Client: The target is Hypoxic response protein 1 from Actinomycetes.

Target sequence: MTAPTAEKTARDLMHSGVQCVKSTETVATAAVKMRDLDVGCMPICGPDDKLIGMLTDRDIVTECVAQGKDMTMMQAGDLAHGRPAWVKSTATKDQVLALMSEHQVRRLPVIEDGKLVGMISECDLVRGLEKDDVAKFCNAVYGV

Starting minibinder sequence: MKYKISDNLWFSVEDPDPDTPFMMAVLYDENGRRIYEKPFAVPDTLEDAIKEARKIGEKFLKNGPPPGYKKEFYQ

Computed backbone of the complex, before any changes:
Amino acid sequence: MTAPTAEKTARDLMHSGVQCVKSTETVATAAVKMRDLDVGCMPICGPDDKLIGMLTDRDIVTECVAQGKDMTMMQAGDLAHGRPAWVKSTATKDQVLALMSEHQVRRLPVIEDGKLVGMISECDLVRGLEKDDVAKFCNAVYGV
Amino acid sequence: MKYKISDNLWFSVEDPDPDTPFMMAVLYDENGRRIYEKPFAVPDTLEDAIKEARKIGEKFLKNGPPPGYKKEFYQ
């Protein structure tokens, strides 16, 4: 019989050390950072590492390149619109699952004291769960 | 409080809750319907927040909705 699962938070499960794109940096600079870090999305931050959005390589293709805009003139902040999804560092795994399901996303920025401190992904939640919790996660996200 | 940009465009500044790392500029049509939302970094003062939201609204007036933004607000 296994011990009960200890309550874990977004801070316990997240990846720390996440780099962001400054809102005043160009879309071209963002693309270089994505390439060098081998990632398809990055948070957009204003002053003092405050989150203002997420930028994906698809956003660059659809909102910049396909629109005939100059990647060296467009700023990453120009692509931040709508209401960003995020979680508190103190959020429980169930709260993170609920937000991922509500917003239909597989990763969320983690915020502590108004600053970006990490990213939490679907995979991070699975790695932090016991077998029974994985079944609950699959039902919440995938409806199985 | 809503602020006028043109006969057909108004804006407000929203801070949705104390833990949120950004402020929102919200744009409205002449009927008061929300048509656009854009986050921006929290400035030092409310006056600066209003100035930043006004710039966002003026850019929207000049250029229309950003590519990829949902058009349902314009139908």

Consultant: All the structures and binding effects discussed here are predicted by computation, with none measured in a laboratory.

Client: What does the binder mutation E37P do?

Consultant: It is predicted to bind far more weakly. Glu37, in the binder's fourth strand, makes a backbone-to-backbone hydrogen bond with target Gly82 and a salt bridge with target Arg83. The proline candidate has no reliable docked arrangement. Proline lacks a backbone amide hydrogen and fits poorly in strands, so it probably disrupts the backbone pairing. The starting design remains the baseline.

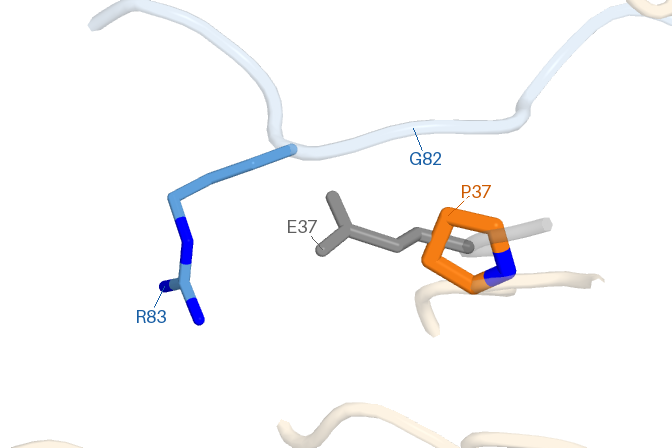
E37P beside target Gly82 and Arg83, with the old side chain gray, the new one orange and target residues blue. Dashes in these pictures mark polar contacts in a single prediction; the description keeps to bonds found in a majority of the models.

Client: How about M24I, in the third strand?

Consultant: That gives a large predicted gain and becomes the baseline. Both side chains rest against target Arg83, but branched isoleucine favors strands and may provide a firmer surface. Nearby, binder Asp17 replaces Pro21 against target Trp86, binder Pro21 and Ala41 reach target Lys50, and binder Asp19 stops packing against target Lys88. Those shifts may also contribute.

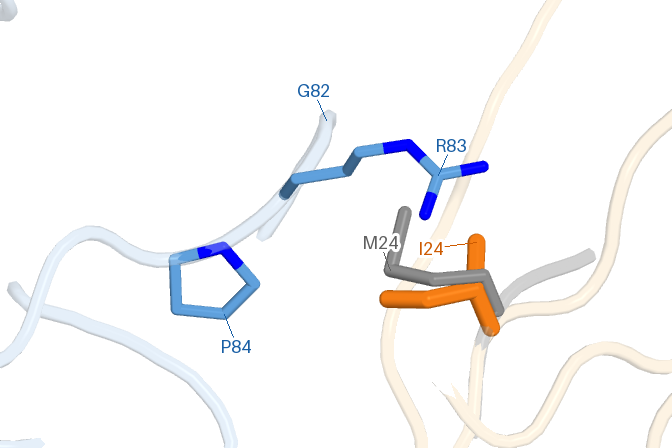
M24I with target Gly82, Arg83 and Pro84.

Client: With Ile24 in place, what happens with P39K?

Consultant: Predicted binding is much weaker. Pro39, in the binder's fourth strand, nestles among target Ile52, Ala80, His81 and Pro84. With lysine there, the binder cannot be placed with confidence. A long, charged side chain probably cannot occupy a site that suits a compact, nonpolar ring.

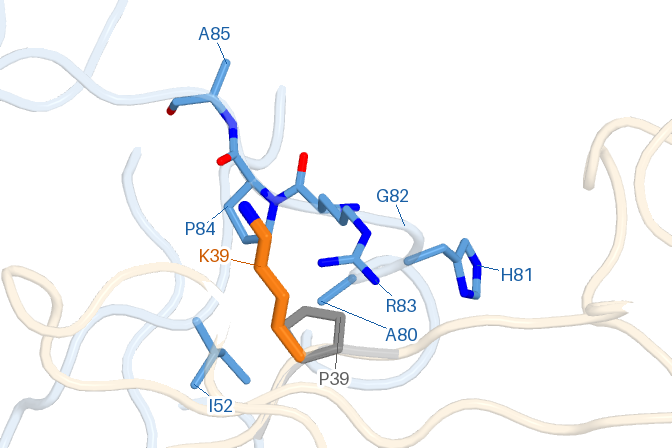
P39K laid onto the earlier design's pose, among target residues including Ile52, Ala80, His81 and Pro84.

Client: And A41D, farther along that strand?

Consultant: The result is a large predicted loss. Binder Ala41 sits against target Gly46 and Lys50. Aspartate touches target Gly46 and Pro47 and hydrogen bonds to the backbone of target Asp48, but also approaches that residue's negative charge. Binder Val42 loses its backbone hydrogen bond to target Lys50 as well. Repulsion and the lost bond plausibly outweigh the new one.

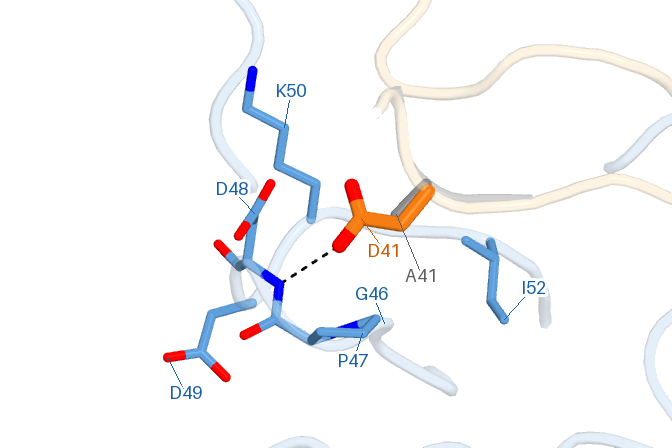
A41D near target Gly46, Pro47, Asp48 and Lys50.

Client: What does reversing a charge with E37R do?

Consultant: This candidate is predicted to bind more weakly than the baseline. Binder Arg37 keeps the backbone bond to target Gly82, but the salt bridge and packing with target Arg83 give way to two positive charges close together. Repulsion or the lost packing could account for that, so it does not show that the salt bridge itself is needed.

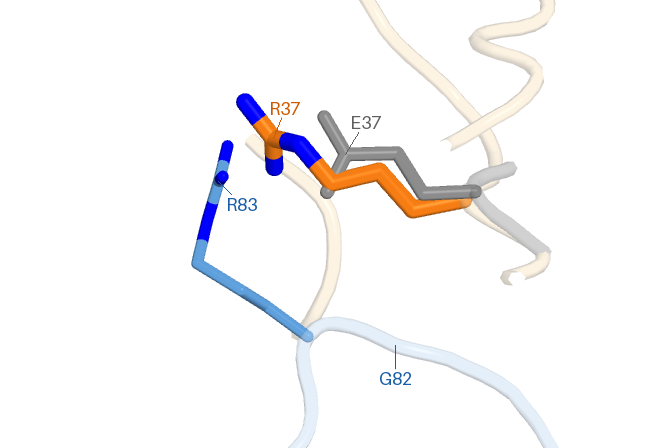
E37R alongside target Gly82 and Arg83.

Client: How does E14A, in the second strand, fare?

Consultant: It brings a predicted loss. Binder Glu14 forms a salt bridge with target Arg83, whereas alanine is uncharged and hardly reaches it. This suggests that an acidic side chain is useful at this position.

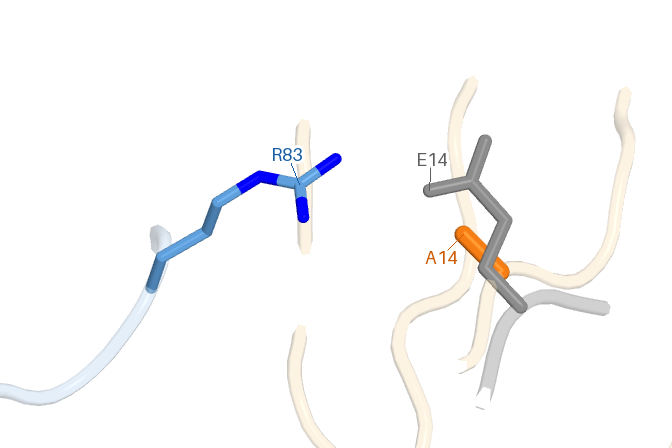
E14A opposite target Arg83.

Client: What about F40I, in the fourth strand?

Consultant: Binding is predicted to be far weaker. Both phenylalanine and isoleucine only graze target Ile52, so the direct contacts do not explain it. Binder Pro21 and Ala41 lose their packing against target Lys50. Perhaps the aromatic ring supports the binder's own fold, though that is only an inference.

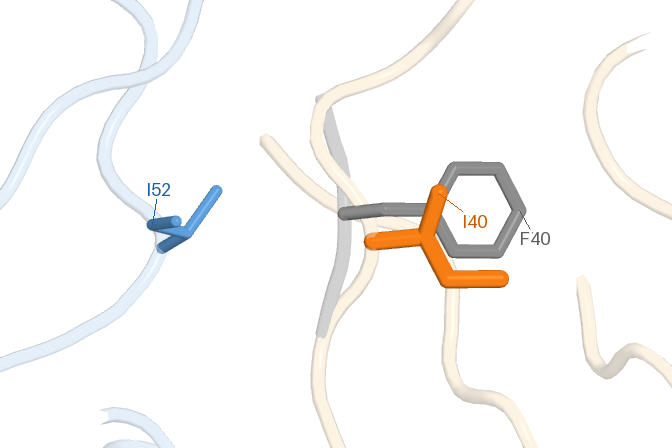
F40I with target Ile52.

Client: What comes of V42K, in the loop after that strand?

Consultant: It is predicted to bind more tightly, so the baseline now carries M24I and V42K. Valine and lysine make the same backbone hydrogen bond to target Lys50, and the contacts offer no clear reason for the difference. Lysine may simply be more comfortable in a loop near solvent.

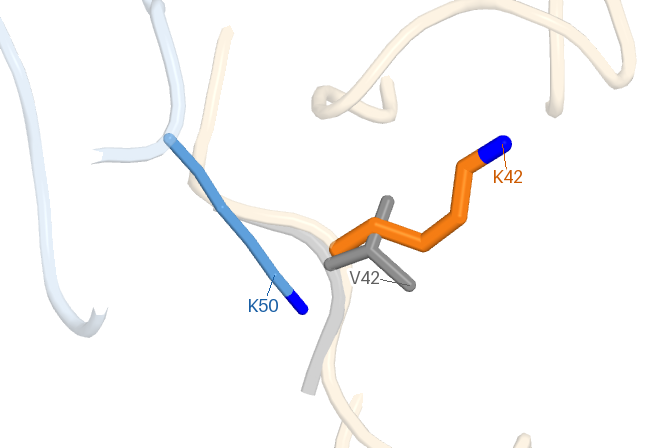
V42K next to target Lys50.

Client: On that baseline, what does E37L do?

Consultant: There is a predicted gain, and Leu37 joins the baseline. Leucine gives up the salt bridge to target Arg83 but retains the backbone bond to target Gly82 and the packing against both residues. It suits a strand and may lie well along the nonpolar part of arginine. Taken with the proline and arginine candidates, this suggests that backbone pairing and packing matter more here than a negative charge.

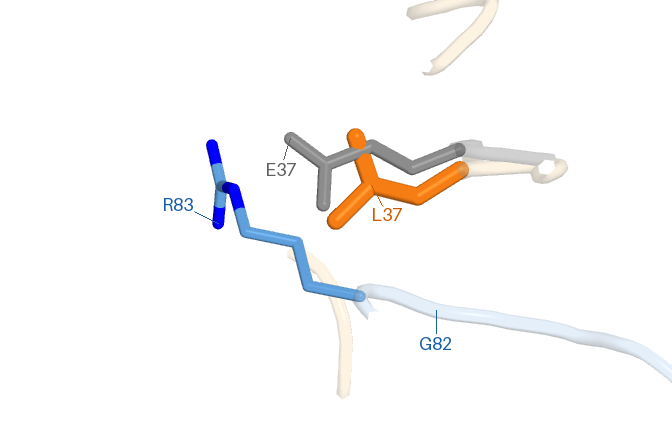
E37L against target Gly82 and Arg83.

Client: And Y36M, at the neighboring strand position?

Consultant: The candidate is predicted to bind more weakly. Binder Tyr36 both lies against target His81 and hydrogen bonds to it, while methionine holds no consistent contact with the target. Binder Pro66 also leaves His81, and binder Pro67 exchanges target Lys69 for Asp78. A flexible chain seems a poor substitute for tyrosine's ring and hydroxyl.

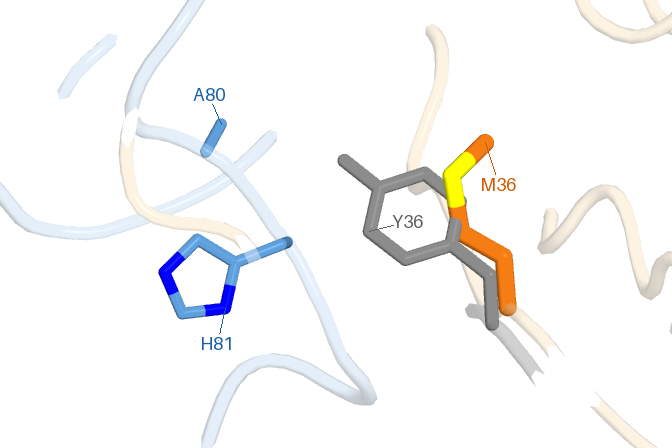
Y36M near target Ala80 and His81.

Client: What if that position is polar, as in Y36Q?

Consultant: That is also a predicted loss relative to the baseline. Glutamine can form hydrogen bonds, yet here it merely brushes target His81, replacing neither tyrosine's bond nor its packing. A polar group apparently needs suitable reach and orientation too.

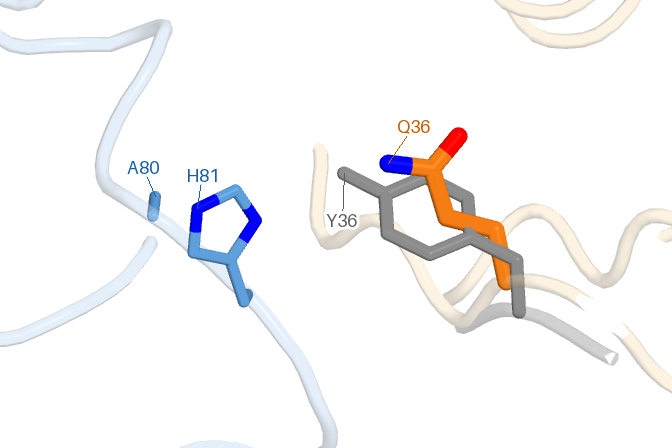
Y36Q beside target Ala80 and His81.

Client: How does D17Y, in the loop after the second strand, turn out?

Consultant: It is predicted to bind much more weakly. Tyrosine leans on target Trp86, as aspartate does, but contacts elsewhere disappear: the salt bridges from binder Glu14 to target Arg83 and from binder Asp19 to target Lys88, and the hydrogen bond from binder Tyr36 to target His81. Binder Lys38 gains a contact with His81. The bulky ring may reshape the loop and shift how the binder sits.

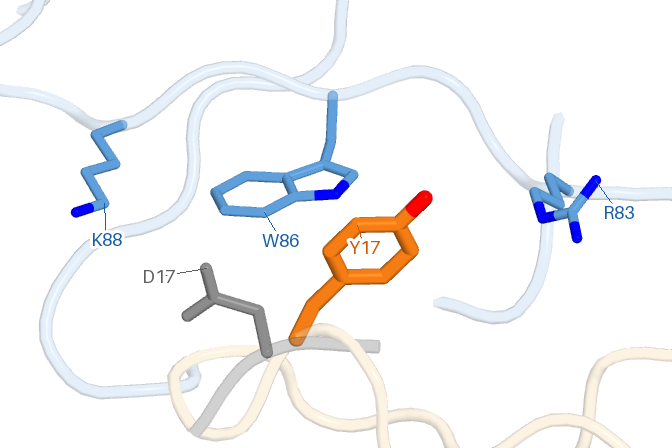
D17Y with target Arg83, Trp86 and Lys88.

Client: What is the effect of Y36F?

Consultant: Weaker binding is predicted. Phenylalanine keeps a ring against target His81 but lacks the hydroxyl for the hydrogen bond. Binder Pro66 loses contact with that histidine, and a new hydrogen bond to it from binder Tyr74 does not appear to compensate. Methionine, glutamine and phenylalanine all forfeit the bond made by binder Tyr36, which points to a role for its hydroxyl.

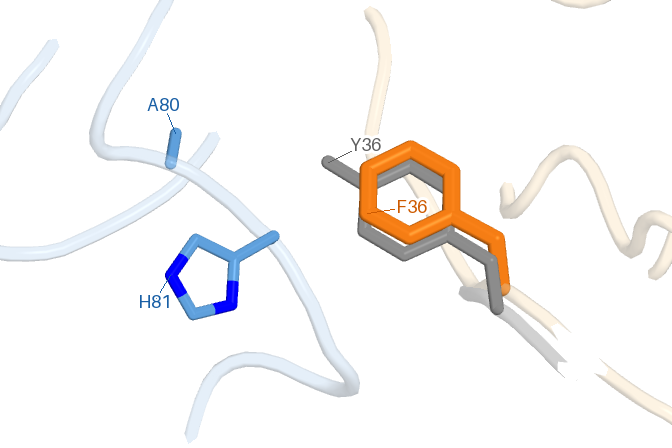
Y36F alongside target Ala80 and His81.

Client: What about P67H, in the loop after the helix?

Consultant: This mutation produces a predicted loss. Binder Pro67 touches target Gln67 and Lys69. Histidine stays against the glutamine and adds a hydrogen bond to it, but no longer contacts the lysine. The new bond may not repay the lost packing and the rigidity that proline gives a loop.

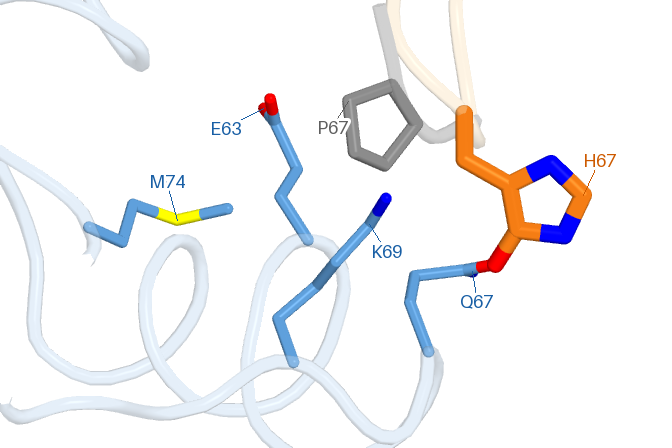
P67H among target Glu63, Gln67, Lys69 and Met74.

Client: And P21F, in the loop before the third strand?

Consultant: The predicted loss is large. Binder Pro21 fits against target Lys50, Leu51 and Ile111, and no dependable complex emerges with phenylalanine. Although this patch is largely nonpolar, the larger ring may not fit, or the loop may rely on proline for its shape.

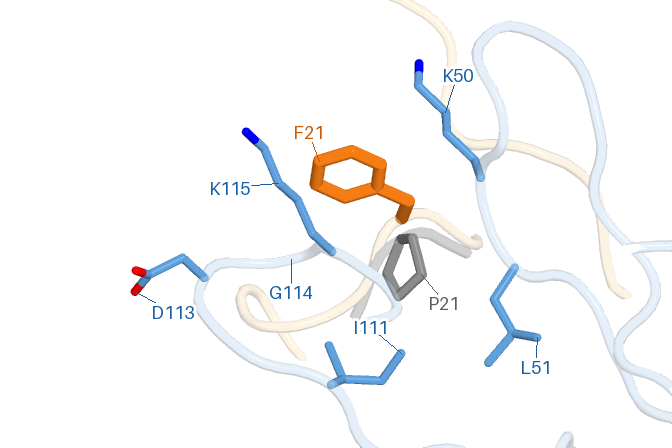
P21F near target residues including Lys50, Leu51 and Ile111.

Client: What happens with F22I, in the third strand?

Consultant: It is predicted to bind far more weakly. Binder Phe22 spans target Ile52, Pro84 and Trp86, while the isoleucine candidate's position on the target is uncertain. Isoleucine is hydrophobic too, but probably lacks the reach and flat face to cover this patch.

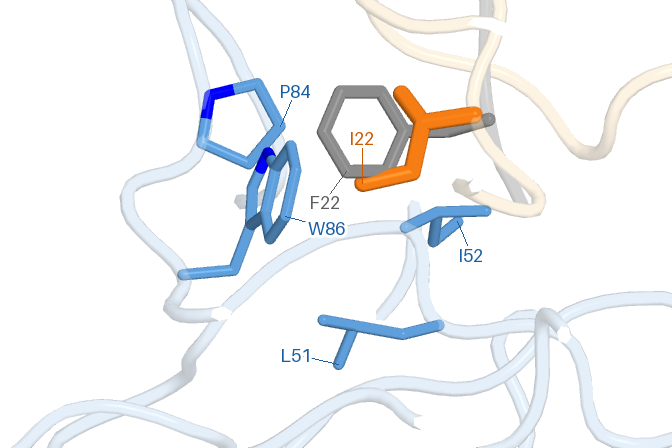
F22I with target Leu51, Ile52, Pro84 and Trp86.

Client: Which design comes out best overall?

Consultant: The baseline carrying M24I, V42K and E37L. It is predicted to bind far more tightly than the starting design, and its interface is modelled with confidence.

Final sequence: MKYKISDNLWFSVEDPDPDTPFMIAVLYDENGRRIYLKPFAKPDTLEDAIKEARKIGEKFLKNGPPPGYKKEFYQ

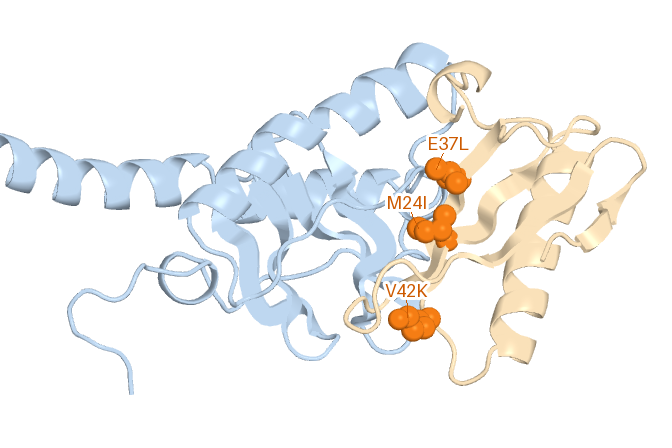
The whole final complex, with the target pale blue, the binder pale orange and the side chains from M24I, E37L and V42K as orange spheres.

Client: So what does this target want from a binder?

Consultant: The predictions favor a binder strand that pairs with the backbone of target Gly82, supported by closely fitting nonpolar side chains. On the binder, that means Pro39 among target Ile52, Ala80, His81 and Pro84, aromatic Phe22 across target Ile52, Pro84 and Trp86, and compact Pro21 against target Leu51 and Ile111.

Around target Arg83, they favor branched, nonpolar Ile24 and Leu37 on the binder, with Glu14 supplying the opposite charge. Target His81 is best served by binder Tyr36, with both ring and hydroxyl. Elsewhere on the binder, they prefer small Ala41 and the loop residues Asp17 and Pro67, along with Phe40 and Lys42 for reasons the contacts leave unclear.

They disfavor proline at binder position 37, like charges beside target Arg83 or Asp48, and bulky aromatic rings at binder positions 17 and 21. They also argue against adding a hydrogen bond at the expense of existing packing or charge compatibility.